# A minibinder series against a bacterial DUF2452 domain-containing protein

The target was a bacterial DUF2452 domain-containing protein, or possibly one domain of it: MSLKIKGILQKINFIETDMDLHKQILVSIPSHEKTEIKAIISRIADKKQQIHELRQKIKQIDEDEYNKIIAIENSVLTFRQIAKDKQFTQVNTLNESGVCFITFIDGTRLDCLVTAKEENGNWTVLTLEGETKEYPGELIK

The starting design was a 76-residue minibinder with three helices: DFRSRLPRYRRMGRSDPRVRSVLEKMDEALAGAANALRDIAASGLSGGEKRREQAAVFAVVRQVMARFEKMLDALD

Structure prediction before any mutation:
């Protein structure tokens, strides 16, 4: 992935984070503050348009890379929609779960989620950085 | 333990399209979670914000895997 596209993706991520903050502010505004509500909604709409334009710039630079990025974004969206549809995204539930980890027999800890225990005796894990790795199960407590 | 049963379900999926379809959807969800975790790690978020979002992805993965466990057990 080119540095130009990485820069555009960082801008998109910043705008999305800022847009989510605006959505939180909107929920807290009293309903009689109509001018303030309208202003926040307009800012959210402007941010959506900015994101669309940035995605079009990525597509113009490298359509294959654009398609990979859209597939990644769809995976995240699908994942969140599955959880939302099943009422799995409740904030209290997510905060209760915390960070999962394994402990090796030497006492070393690794933050990860075990996704499978393989027939060869290895455990497959998903790390906090999104890597899939295998470790010998006999070395895990 | 569901994680220990997965190899058996994978073998079942070689000959049962219903099991295979569920396993493919689970693999897609895990790939999506991995991509989300990678994007969070690469983002401009603060270290504390990154950790909070990564923990949220882990919590959702646990819930989604529990759903896939129920679906696979129903086909068994």

The site on the target included a helical stretch from K23 to K48, a second helical surface around F79, I82 and F88, and strands and loops from D111 to G130. Each mixed hydrophobic side chains with charged ones. Every structure and every effect on binding described here came from prediction, and none was measured. Each variant was compared with the template, meaning the best design up to that point.

Variant 1. When R67L was introduced, the predicted verdict for binding was improvement. The starting design could not be placed on the target with confidence, whereas the variant brought L67, on helix 3, just within reach of target F79 and R80. So slight a contact hardly explained the gain, although removing a charge may have made this face easier to bury. This variant became the template.

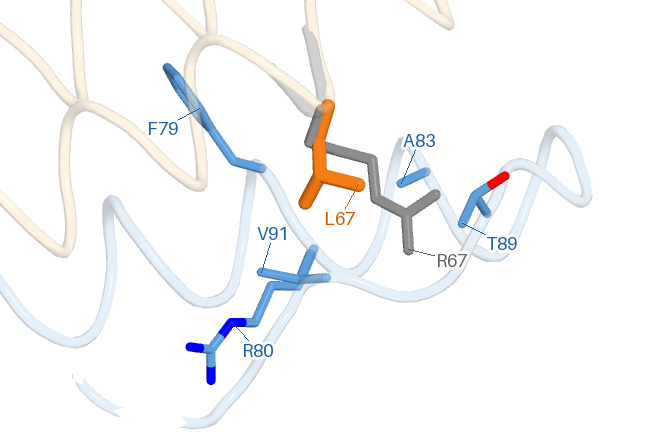
R67L near target F79, R80 and A83, with the old binder laid onto the new pose, the old side chain gray, the new one orange and target residues blue. Only one of the repeated predictions is pictured each time, with dashes for its possible hydrogen bonds; some don't hold up in repeat predictions, and the text doesn't count them.

Variant 2. With R18L/V64E applied, predicted binding was greatly enhanced, and the binder adopted a different pose. On helix 2, R18 had lacked a stable partner, while L18 rested against target S42. On helix 3, V64 had lain against target V76, while E64 made no lasting contact. The leucine may have favored the new arrangement and the glutamate disfavored the old, but their effects were not separated. Both were carried forward.

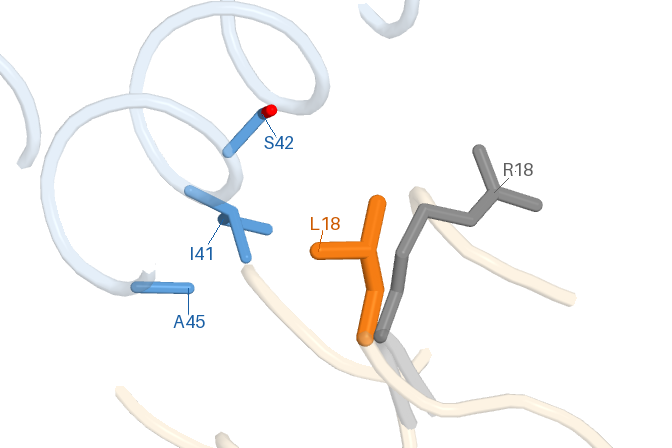
R18L beside target I41, S42 and A45, with the old binder superposed on the new pose.

Variant 3. For binding, L30M/L67H was predicted to be very harmful. In the template, L30 on helix 2 met target T115, and L67 now sat against target L26. The variant had no reliable placement at all. A polar histidine probably suited that hydrophobic contact poorly, though the more flexible methionine could also have contributed.

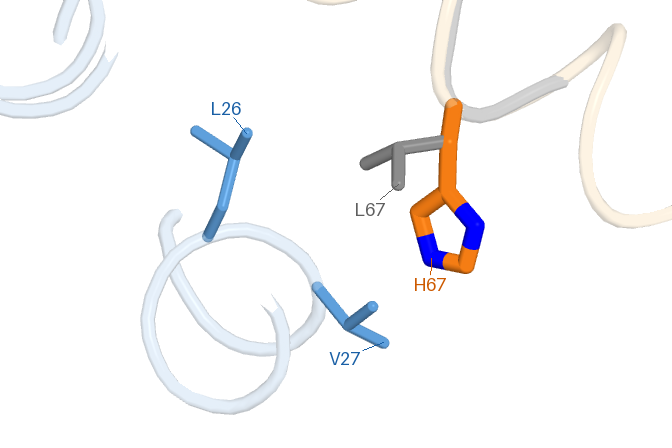
L67H beside target L26 and V27, with the variant superposed on the earlier pose.

Variant 4. When A29R was introduced, the computed verdict was essentially no change. The alanine on helix 2 had made no consistent contact, and the longer arginine reached target F79. The added contact brought no evident benefit, so the template kept alanine.

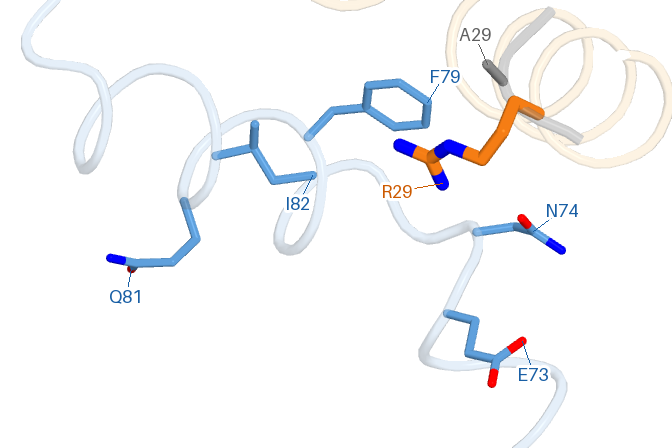
A29R with target F79, Q81 and I82.

Variant 5. With A29K/D73E applied, modelled binding was roughly maintained. Unlike the alanine, K29 put a positive charge near target K23, while binder residue 73, late in helix 3, only grazed target K34 as either acid. New contacts from binder A36 and I40 to target V76 may have offset some repulsion. Neither mutation was kept.

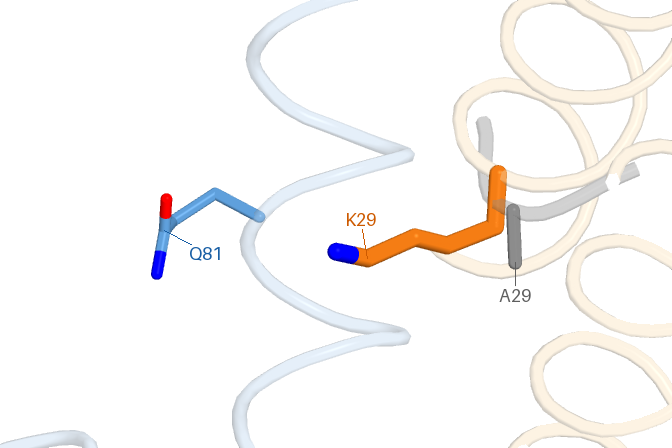
A29K near target Q81.

Variant 6. K25D/V60L was beneficial for predicted binding. On helix 2, K25 had touched target I44 but lay close to the like charge of target K23, whereas D25 formed a salt bridge with target K48. Binder S21 gained hydrogen bonds to that same lysine. On helix 3, V60 had found no regular partner, while L60 nestled among target F79, I82, A83, K86 and F88. Better charge pairing and fuller packing were both plausible causes, and both mutations entered the template.

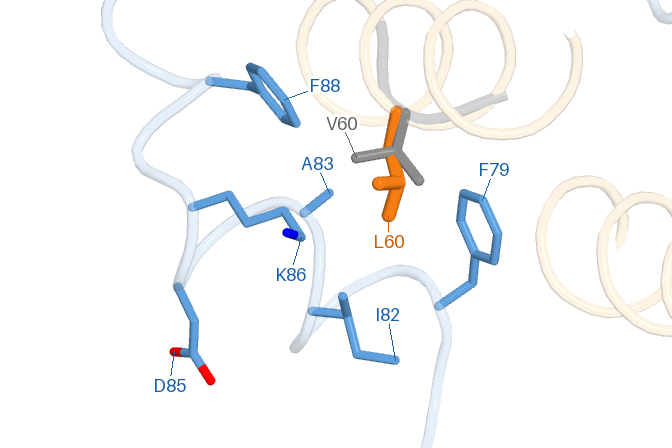
V60L among target F79, I82, A83, K86 and F88.

Variant 7. When R10H/L18W was introduced, the predicted result was impairment. On helix 1, the shorter, largely neutral histidine lost the salt bridge from R10 to target E118. W18 kept the leucine's contacts with target I41 and S42 and added A45, but binder S21 and E24 let go of target K48. The bulky ring may have displaced this part of helix 2, though either mutation could have caused the decline.

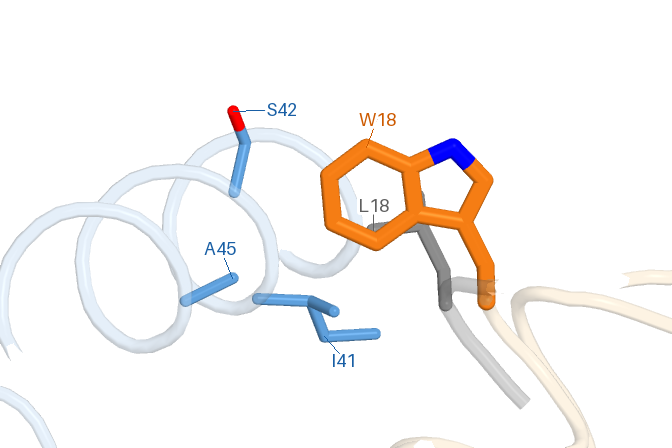
L18W against target I41, S42 and A45.

Variant 8. With R3E/L18F applied, binding was expected to be reduced. On helix 1, E3 still lay along target V114 to K117 and kept the backbone-to-backbone bond with K117, but lacked the arginine's hydrogen bond to the V114 backbone. F18, like the tryptophan, additionally reached target A45. Both aromatics at binder position 18 thus accompanied a decline, although neither was tested alone.

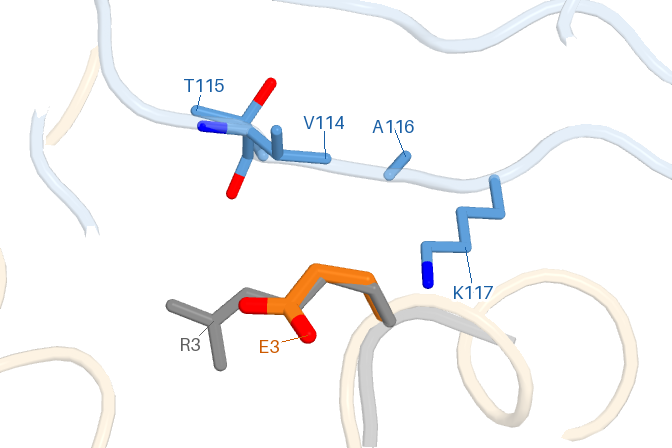
R3E alongside target V114, T115, A116 and K117.

Variant 9. For modelled binding, L18E/F58M was severely harmful. E18 gave up the leucine's packing against target I41 and S42. On helix 3, F58 had fitted among target L94, C100, C112, L113 and L128, and methionine no longer reached L94 or C100. The pose shifted, and salt bridges from binder R10 and E24 disappeared. Two separate packing sites had probably been weakened at once.

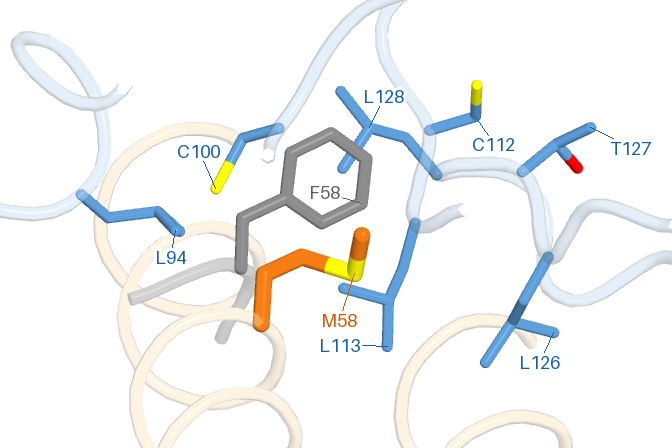
F58M among target L94, C100, C112, L113 and L128.

Variant 10. When L60V/R62N was introduced, the prediction was little or no change. V60 retained target F79, A83 and K86 but lost I82 and F88. Nearby on helix 3, N62 preserved the hydrogen bond to target S97 without the arginine's packing against V99 and L113. Tolerance of valine suggested that K25D had supplied much of the gain in variant 6, unless N62 was compensating here. The template stayed as it was.

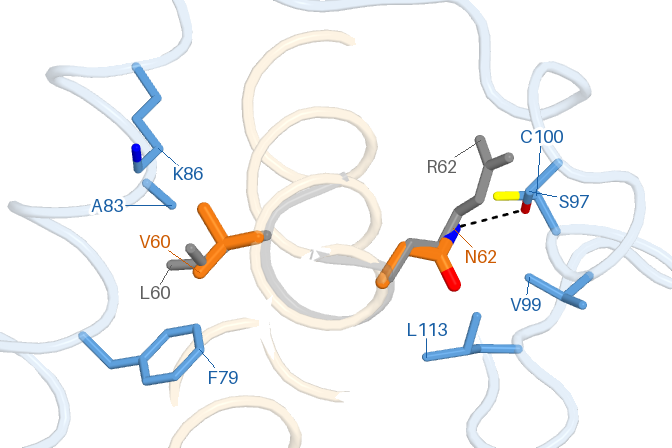
L60V/R62N with target F79, A83, K86, S97, V99 and L113.

Variant 11. With R51A applied, predicted binding was reduced. R51, early in helix 3, had leaned on target L94 and formed a salt bridge with target D111, and alanine did neither. Binder A55 also lost target L94, and the distant bridge from binder R10 to target E118 opened. This single mutation showed that the arginine mattered in the model, perhaps because it offered a long aliphatic stem as well as a charge.

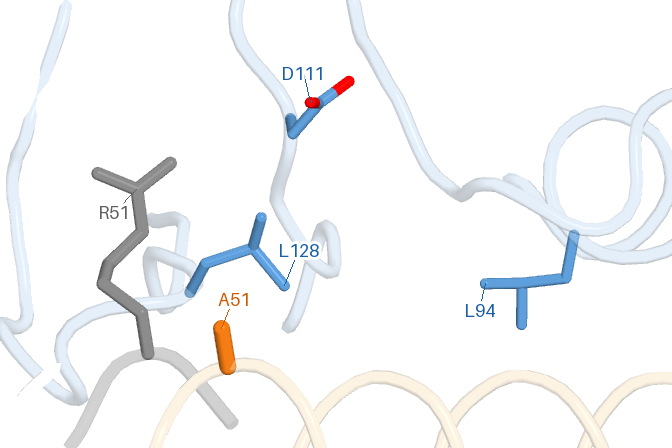
R51A near target L94, D111 and L128.

Variant 12. F58L/A74E was computed to be very damaging to binding. L58 kept target C100, C112 and L128 and picked up L126, but lost L94 and L113. Near the binder's C terminus, E74 touched target K34 and I37 just as alanine had. The contacts therefore pointed toward leucine filling the phenylalanine's pocket poorly, although a cost from placing glutamate beside target I37 could not be excluded.

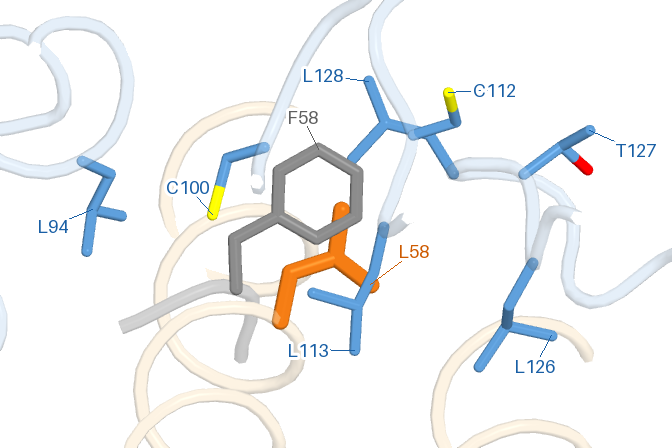
F58L among target L94, C100, C112, L113, L126 and L128.

Variant 13. When L60N/E64W was introduced, the modelled verdict was impairment. N60 only brushed target I82 and K86, leaving the patch that leucine had covered. W64 lay against target K23 and I82, where glutamate had merely skimmed F79, and binder A36, I40 and E53 lost contacts with target R80. Since valine had been tolerated at position 60, asparagine's polarity seemed a likelier problem than its size, with the tryptophan another possible cause.

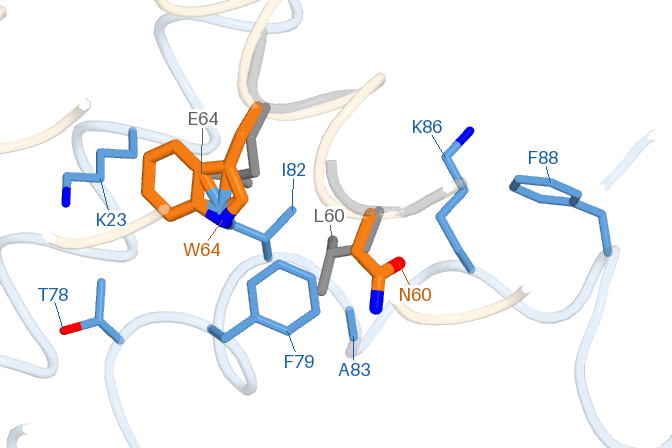
L60N/E64W with target K23, F79, I82, K86 and F88.

Variant 14. With Q54R applied, binding was predicted to hold about steady. On helix 3, arginine preserved the glutamine's packing against target L128 but not its hydrogen bond to that residue's backbone. The bridge from binder R51 to target D111 also went, while binder D1 and A56 gained packing. Neither polar interaction appeared indispensable, which hinted that R51A had cost more than a salt bridge. The template retained Q54.

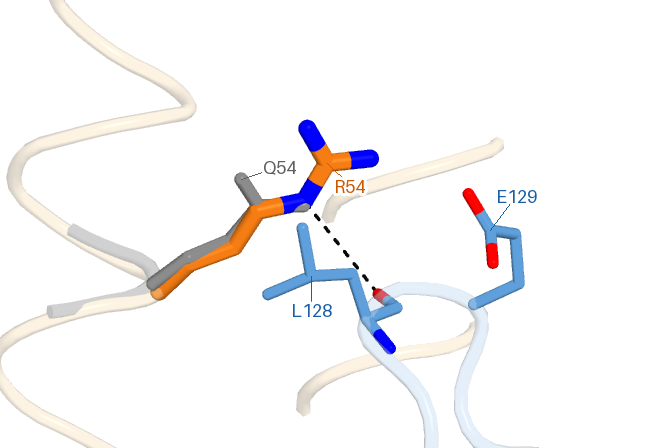
Q54R beside target L128 and E129.

Variant 15. For predicted binding, R52V/Q54M was harmful. On helix 3, R52 had had no settled partner, and V52 scarcely reached target Q87. M54 lost both of the glutamine's interactions with target L128 and moved to E129. The pose shifted, taking binder R3 from target V114 and T115 to the backbone of G98 and F101. Set against Q54R, this suggested that packing on target L128 was worth preserving, though the valine may have shared the blame.

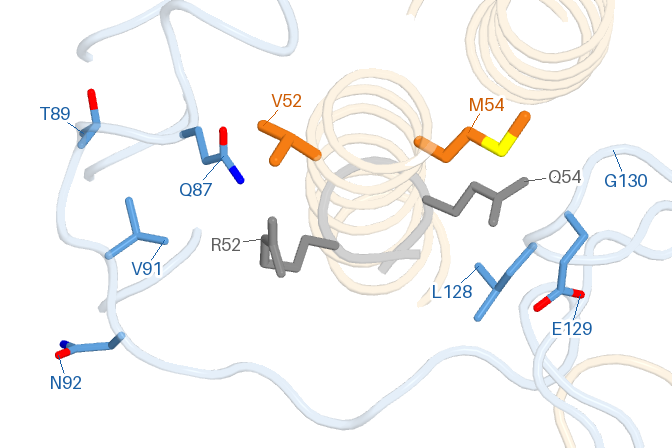
R52V/Q54M with target Q87, L128 and E129.

Variant 16. When I40Y/R51F was introduced, the computed outcome was a large impairment. I40, on helix 2, had rested on target R80, whereas tyrosine made only glancing contact with I82. F51 held neither target L94 nor D111, and helix 1 lost contacts with target K117 and E118. A hydrophobic ring apparently could not stand in for the arginine, but the tyrosine's share of the loss was unresolved.

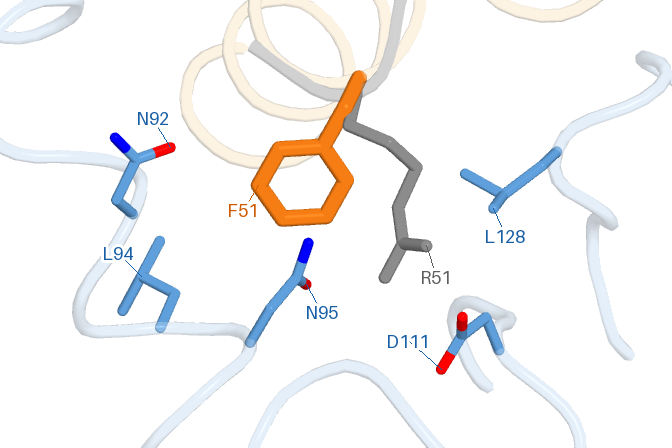
R51F near target L94, D111 and L128.

Variant 17. With F58S/K70S applied, predicted binding was sharply reduced, and the binder took up another pose. The small, polar S58 kept none of the phenylalanine's pocket contacts. K70, on helix 3, had donated hydrogen bonds to the backbone of target L26, V27 and I29 and lain against I37, while S70 only grazed S31 and I37. Serine was presumably too short for either role.

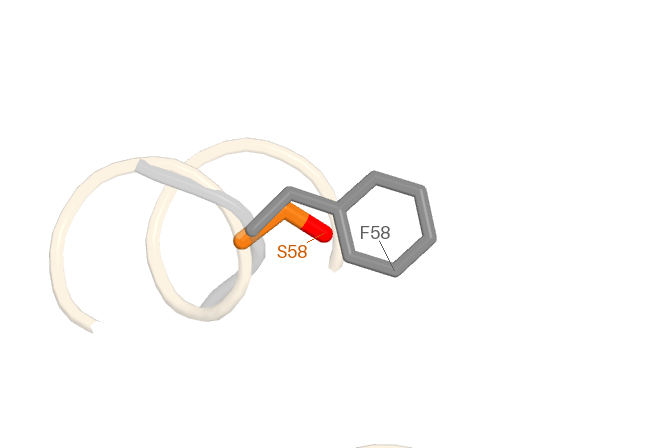
F58S with the old binder superposed on the new pose and no target residue near enough to draw.

Variant 18. A33R/R51Y was highly detrimental to modelled binding, and again the pose changed. A33, on helix 2, had sat against target F79, where arginine may have found too little room. Neither R33 nor Y51 made a persistent contact, so the hold of position 51 on target L94 and D111 was lost as well.

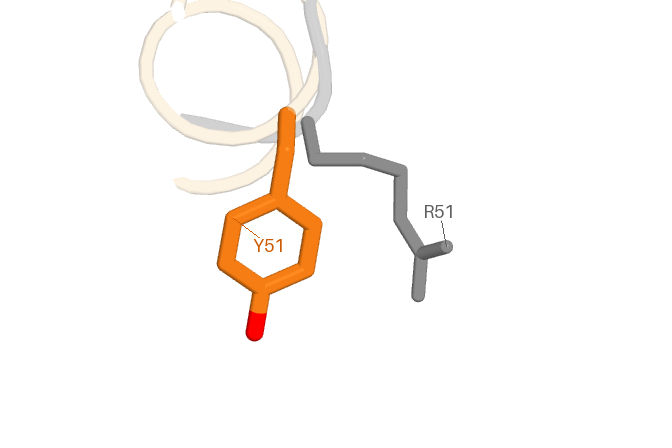
R51Y with the old binder overlaid on the new pose and no target residue within drawing range.

Variant 19. When R52F was introduced, the predicted verdict was no appreciable change. Phenylalanine settled against target Q87, which the arginine had not engaged. Small gains and losses elsewhere seemed to balance, and the bridge from binder R51 to target D111 again opened without evident cost. The mutation was not kept.

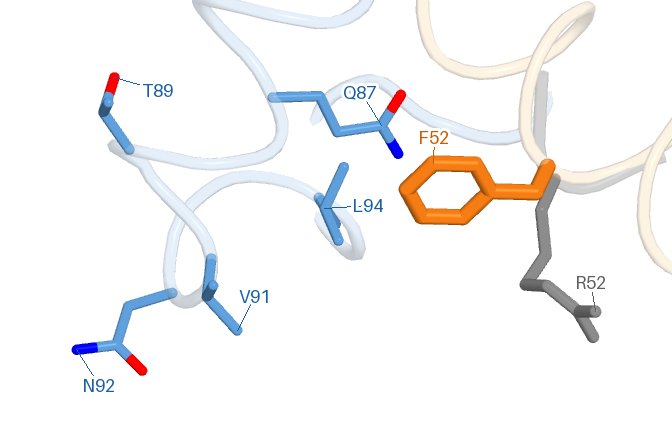
R52F near target Q87, T89 and V91.

The best design was variant 6, which carried R18L/K25D/V60L/V64E/R67L, had a confidently modelled interface and was predicted to bind far better than the start: DFRSRLPRYRRMGRSDPLVRSVLEDMDEALAGAANALRDIAASGLSGGEKRREQAAVFALVRQEMALFEKMLDALD

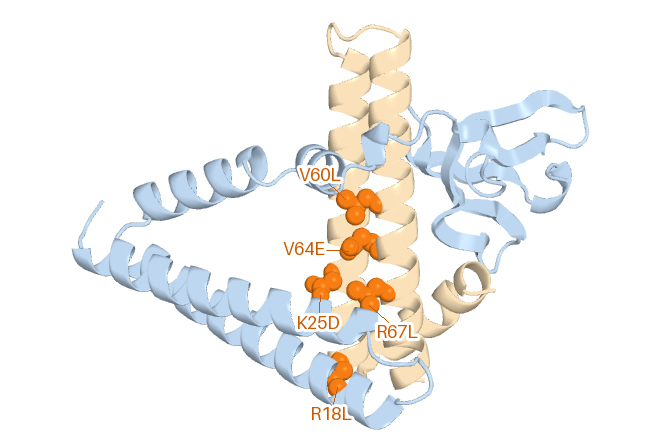
The whole final complex, with the target pale blue, the binder pale orange and side chains that differ from the start as orange spheres.

The predictions favored a binder that laid hydrophobic side chains across all three parts of the site. These were phenylalanine at 58 in the pocket around target C100 and L113, leucine at 18 against target I41, leucine at 67 against target L26 and V27, and leucine or valine at 60 beside target F79. Around them, the favored design paired an acid at 25 with target K48, arginine at 51 with target L94 and D111, and arginine at 10 with target E118. Binder R3 and K70 donated hydrogen bonds to the target backbone, and glutamine or arginine at 54 covered target L128.

Binder positions 29, 52, 62 and 73 accepted some substitution, and extra contacts alone did not ensure a gain. The changes to avoid were replacing R51 or F58, putting a charge or an aromatic ring at 18, placing polar residues at 60 or 67, shortening K70 and adding bulk at 33 or 40. Of these warnings, only those for positions 51 and 67 had support from single mutations, and the rest were inferred from pairs.